Sequence changes in a minibinder against a Cajanus cajan beta-barrel domain protein

The starting design is a 75-residue minibinder that lays a loop, a short strand and two helices against its target, the retrovirus-related Pol polyprotein from transposon TNT 1-94-like beta-barrel domain-containing protein of Cajanus cajan. All structures and effects described here are predicted, and none rests on a binding measurement.

Target sequence: MYESSQNTTYDDQWYLDSGATNHLTPDLSNLGSKSDYTGQEKITIGNGQVIGINHTGTSYFLTPMSSKIFTLKDLLHVPQATKNMLSVSKFCRDNKVYIEFHTHHCLVKSQDSKETLL

Starting design: MHKIPGNPFAYVLRHLGLIPEEAYKKNEKKIEKILKRYDKKAKEIMKKYPGTEKMLEEFFRLEKEFQKEIRKAVQ

The binder's strand pairs with a target strand through a backbone hydrogen bond from Ile19 to target Tyr60, flanked by contacts from binder Leu18, Pro20 and Glu21. The preceding loop rests on target Gln13, Trp14, Phe61 and Val108, among others. The helices gather around the target loop from Thr63 to Met65. Below, target residues are always marked as such, and all others belong to the binder.

The first mutant, H2R with R14V and L18Y, is predicted to be strongly deleterious. In the starting design His2 only grazes the target, Arg14 lies against target Gln13, and Leu18 nestles among target Asn30, Ser59, Phe61 and Leu72. The mutant has no reliable bound position. A larger, more polar tyrosine may fit the leucine's site poorly, although the three changes cannot be separated. The starting sequence remains the working design.

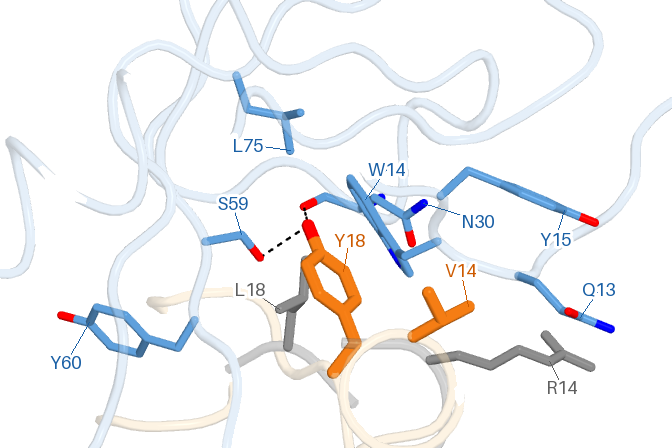
L18Y and R14V near target Gln13, Trp14, Asn30 and Ser59, with old side chains gray, new ones orange and target residues blue. Throughout, dashed lines are the polar contacts of just the one model drawn; the text counts only contacts that most of the models share.

P8G with F9M is predicted to be neutral and is not kept. Position 8 is marginal to the interface as either proline or glycine. Phe9 contacts target Ile99 and Val108, whereas Met9 reaches target Cys106, Val108 and Leu118, so one hydrophobic side chain appears to stand in for the other.

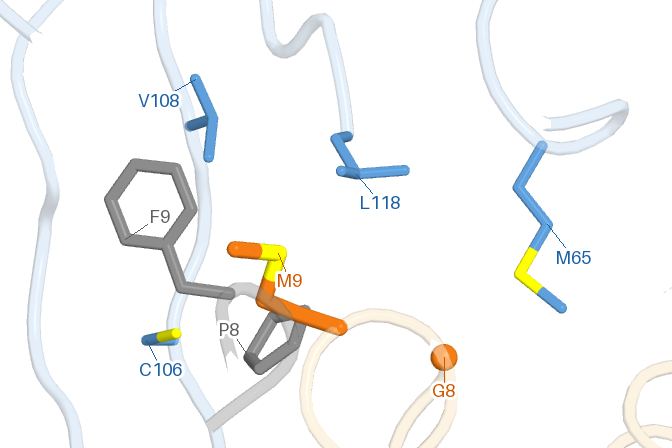
F9M and P8G near target Met65, Cys106, Val108 and Leu118, with the old binder laid onto the new pose.

The single change I19F is far inferior by the score. Ile19 bonds to the backbone of target Tyr60 and rests its side chain on target Leu62, while the mutant cannot be placed with confidence. Beta-branched isoleucine suits a strand, and a bulky ring may disturb the close approach that pairing requires.

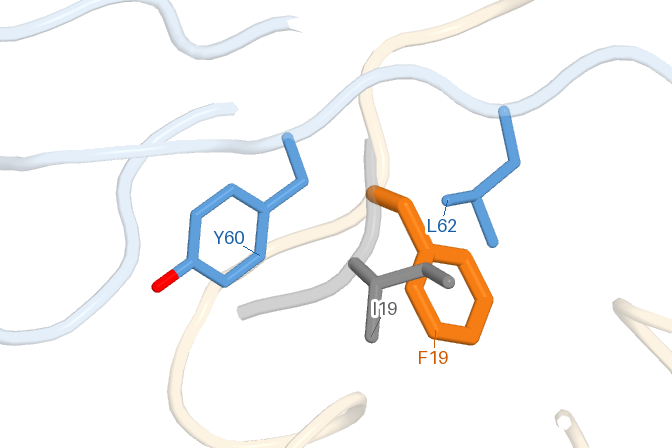
I19F beside target Tyr60 and Leu62.

P20I is predicted to be deleterious. Pro20 sits against target Gly32, and isoleucine leaves the binding mode uncertain. The compact proline ring may help set the backbone where the strand gives way to the first helix.

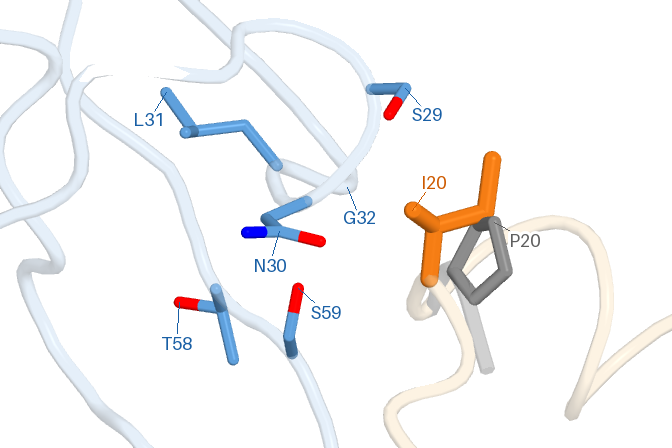
P20I near target Leu31, Gly32, Thr58 and Ser59.

For E21F, the predicted effect is strongly deleterious. Glu21 hydrogen-bonds to target Ser33 and Tyr60 and also lies against that tyrosine. A phenylalanine side chain cannot form these bonds, which may be part of why no convincing complex emerges.

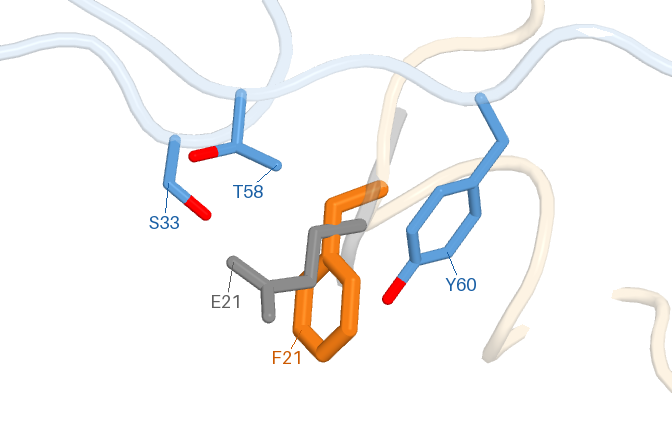
E21F with target Ser33, Thr58 and Tyr60.

The mutant combining L13W, Y38M and F66Y is inferior by the score. Beforehand, Leu13 touches target Trp14, Tyr38 touches target Pro64, and Phe66 covers target Leu62 and Pro64. The new contacts cannot be assigned reliably. Extra bulk in the loop and altered packing around the target proline are both plausible causes.

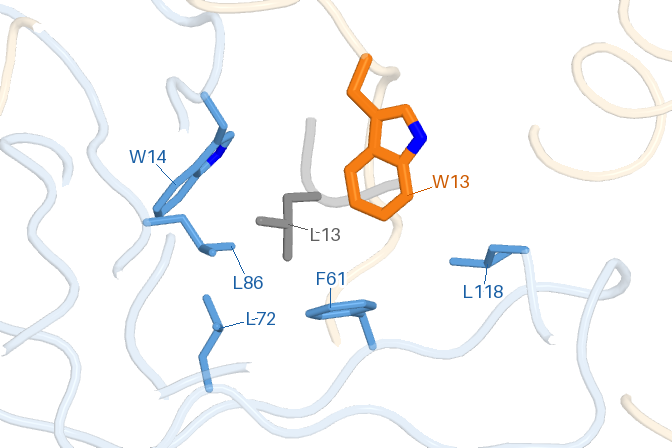
L13W near target Trp14, Phe61, Leu72 and Leu86, with the mutant laid onto the earlier design's pose.

E63D with F66R is predicted to be deleterious. Aspartate shortens the side chain that hydrogen-bonds to target Thr63, and arginine puts a charge where Phe66 meets the nonpolar target Leu62 and Pro64. That charge looks the poorer match, but the mutant's placement is too uncertain to confirm it.

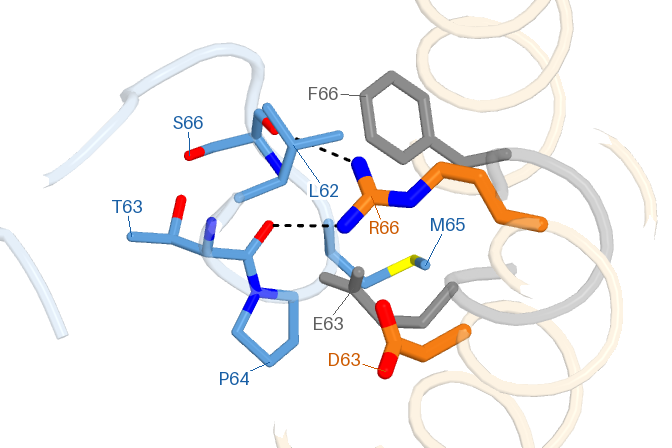
F66R and E63D along target Leu62 to Ser66.

Together, F9I, R14I and E21N are far inferior by the score. The original residues contact target Ile99 and Val108, target Gln13, and target Ser33 and Tyr60, respectively, and the mutant yields no dependable arrangement. Asparagine may be too short to replace Glu21, though the loop changes could also contribute.

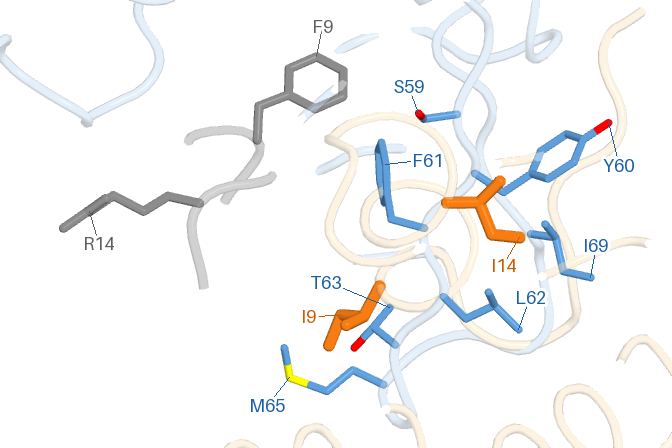
F9I and R14I with target Ser59 to Thr63, Met65 and Ile69, the mutant laid onto the earlier design's pose.

The pair F9N and Y38R is predicted to be deleterious. It replaces two aromatic rings, one on target Ile99 and Val108 and the other on target Pro64, with polar side chains. Lost nonpolar packing is a possible reason, but there is no trustworthy model of the new contacts.

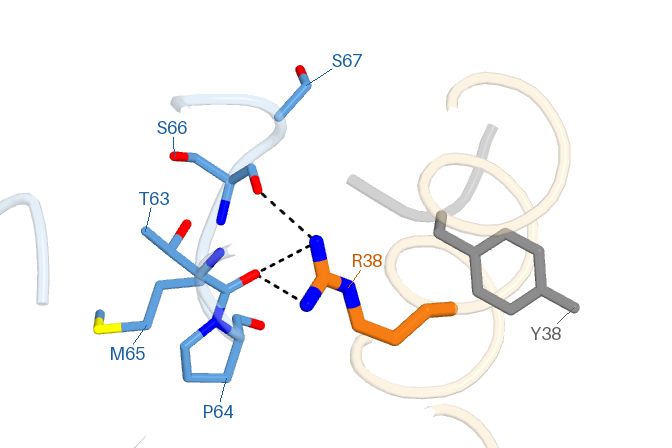
Y38R beside target Thr63 to Ser67.

F9D with E63N is predicted to be neutral, leaving the working design unchanged. Asp9 makes no lasting contact, and Asn63 leans on target Pro64 where Glu63 bonded to target Thr63. The binder shifts, so that Val12 leaves target Phe61 while Tyr11 gains a backbone hydrogen bond to target Leu16 and packs against target Leu16 and Phe101. These gains may offset the losses, which suggests that Phe9 is dispensable.

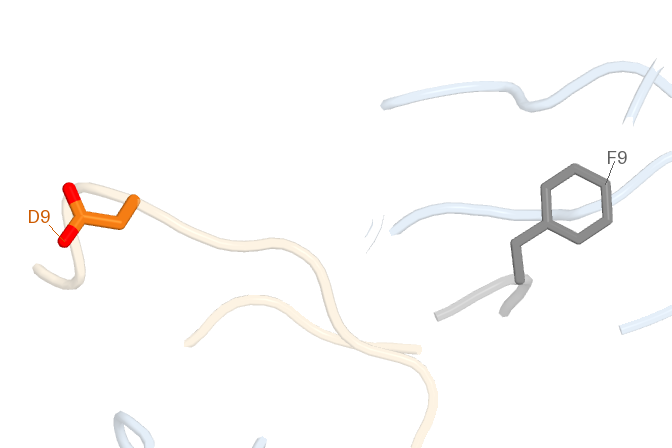
F9D, with the old binder laid onto the new pose and no target residue close enough to be drawn.

D39N is far superior by the score and becomes the working design. Asp39, in the first helix, only brushes target Pro64, whereas Asn39 hydrogen-bonds to the backbone of target Pro64 and Ser66. An amide can donate hydrogen bonds to backbone carbonyls and a charged carboxylate cannot, which probably explains the gain. It comes even though Glu21 loses its bond to target Ser33 and Tyr38 its packing against target Pro64.

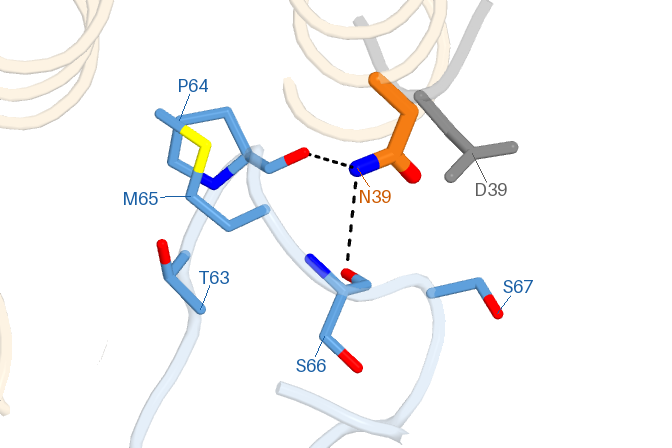
D39N beside the target loop from Thr63 to Ser67.

Adding A10Y and G17V is predicted to be beneficial, and both are carried forward. Ala10 has no stable contact, but Tyr10 lies against target Tyr15. Gly17 skims the target strand, while Val17 forms a backbone hydrogen bond with target Leu62, perhaps because a less flexible residue favors pairing. The binder also shifts, bringing Tyr11 onto target Leu16 and Phe101, with a backbone bond to the former. Meanwhile Phe9 leaves target Val108 and Leu118, and Val12 leaves target Phe61. Neither change can be credited alone.

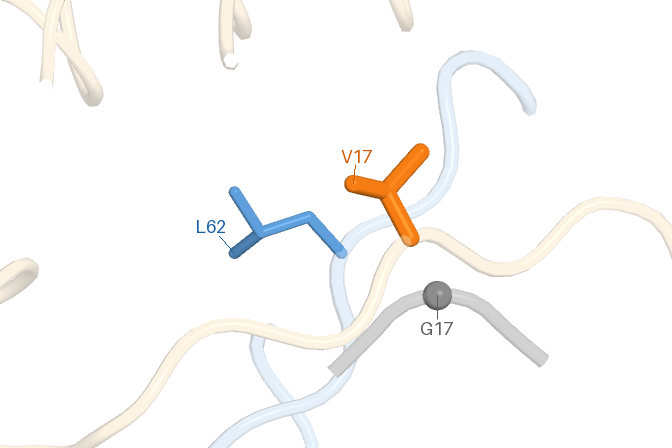
G17V next to target Leu62.

The mutant carrying V12L, L16E and N39D is far inferior to the working design by the score. Val12 packs against target Gln13 and Tyr15, but Leu12 makes only glancing contacts. Binder Leu16 lies among target Phe61, Thr63, Phe70 and Leu118, and glutamate loses the last two while bringing charge to a largely hydrophobic patch. Asp39 gives up the bonds to the backbone of target Pro64, Ser66 and Ser67, and Tyr11 loses its hold as the binder shifts. Given the effect of D39N alone, its reversal probably accounts for part of the decline.

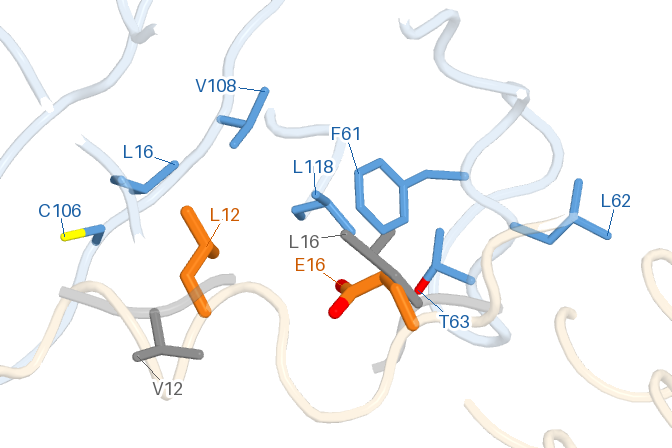
L16E and V12L with target Leu16, Phe61, Thr63, Val108 and Leu118.

P20S, Y24W and I70L are jointly predicted to be deleterious. Position 20 now touches the target only lightly with either residue. Trp24 keeps the contacts of Tyr24 with target Tyr60 and Ile69 and adds target Leu62, which both Ile70 and Leu70 touch. These local contacts do not explain the result. Losses elsewhere may, since Leu18 parts from target Trp14, Glu22 from target Gly32, and Tyr38 from target Pro64, a contact the working design had regained.

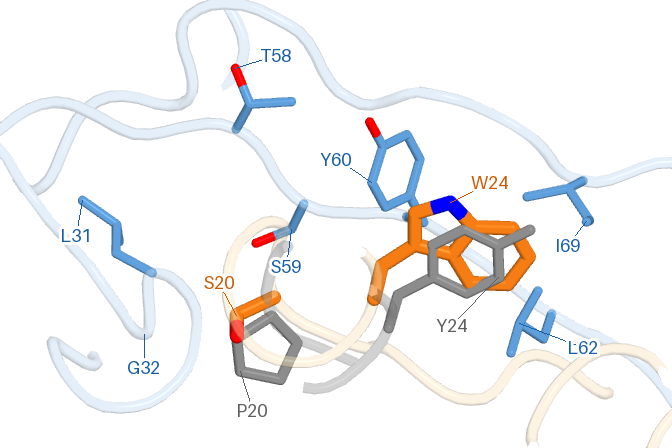
P20S and Y24W near target Gly32, Tyr60, Leu62 and Ile69.

With L16M, E21H and Y38Q, the design is inferior by the score. Met16 retains the leucine's hydrophobic partners but not target Thr63. His21 preserves the bonds to target Thr58 and Tyr60 but lacks the one to target Ser33, which Glu21 again makes in the working design. Gln38 still meets target Pro64, while Leu13 loses target Phe91. Several small losses may add up, with no single cause apparent.

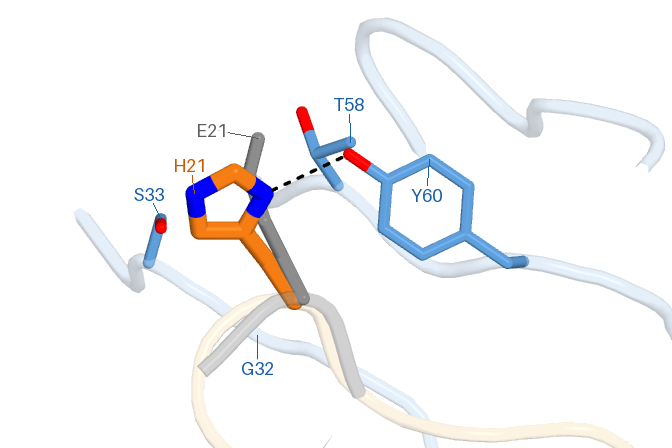
E21H with target Gly32, Ser33, Thr58 and Tyr60.

The combination of H2F, V12I and L16V is superior by the score and becomes the working design. Position 2 has no steady contact before or after, and Ile12 meets target Gln13 and Tyr15 as valine did. Val16 keeps target Phe61 and Leu118 but not target Thr63 and Phe70, and Leu13 moves from target Leu16 and Phe91 to target Phe61. The contacts offer no clear explanation, although a beta-branched residue at 16 might favor an extended backbone beside the strand.

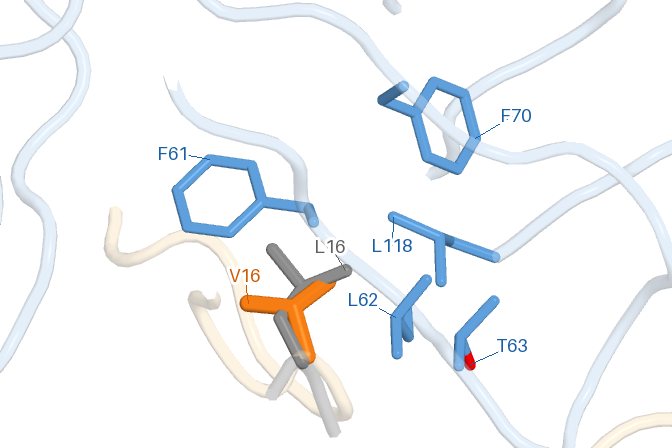
L16V near target Phe61, Thr63, Phe70 and Leu118.

F9I with V17A and F66L is predicted to be deleterious and is not kept. Position 9 goes from a faint contact with target Thr103 to no steady one, and Ala17 keeps the backbone bond to target Leu62. Leu66 still meets target Thr63 and Pro64 but, unlike Phe66, misses target Leu62. Among other rearrangements, Leu35 leaves target Ile69, and Asn39 trades its bond to the backbone of target Ser67 for one to target Thr63. Reduced coverage at 66 or alanine's lower strand preference could be responsible.

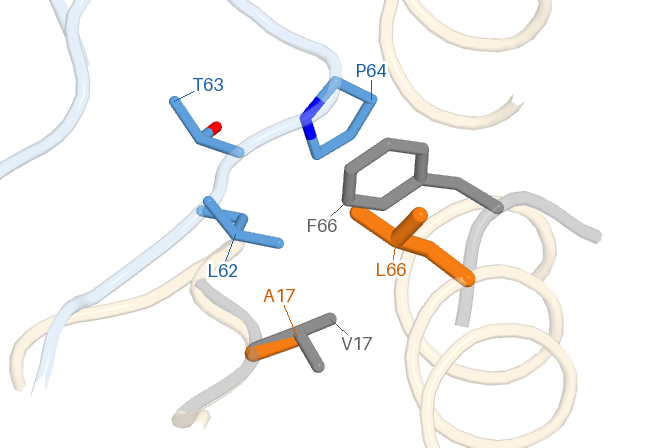
F66L and V17A with target Leu62, Thr63 and Pro64.

The best design overall carries H2F, A10Y, V12I, L16V, G17V and D39N. It is far superior to the starting design by the score, and its interface is predicted with confidence.

Final design: MFKIPGNPFYYILRHVVLIPEEAYKKNEKKIEKILKRYNKKAKEIMKKYPGTEKMLEEFFRLEKEFQKEIRKAVQ

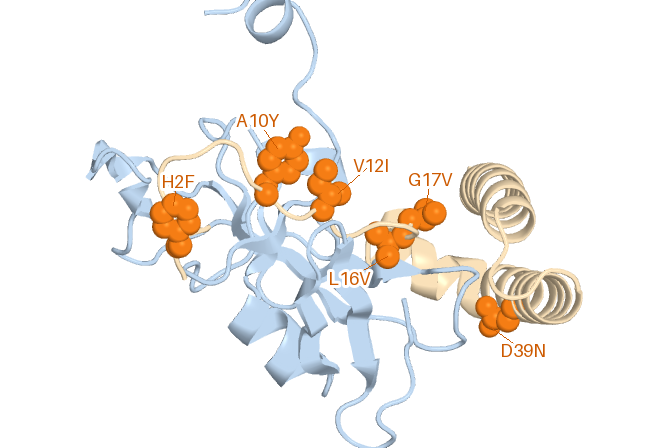
The whole final complex, with the target pale blue, the binder pale orange and side chains that differ from the start as orange spheres.

Against this target, the predictions favor a binder that pairs backbone to backbone, joining positions 17, 19 and 21 to target Leu62, Tyr60 and Thr58, and positions 11 and 13 to target Leu16 and Trp14. The favored side chains along this stretch are tyrosines at 10 and 11 and moderately sized aliphatic residues at 12, 13 and 16 to 19, followed by Pro20 and a hydrogen-bonding Glu21. The clearest gain comes from a neutral hydrogen-bond donor, asparagine, at 39, facing the backbone of the target loop from Pro64 to Ser67. Aromatic Tyr38 and Phe66 cover target Pro64, while position 9 tolerates quite different residues.

The predictions disfavor aspartate at 39, phenylalanine at 19 or 21, and isoleucine at 20, each on the evidence of a single change. Tyrosine at 18, a negative charge at 16, and replacement of Tyr38 or Phe66 also appear best avoided, though these are seen only alongside other changes.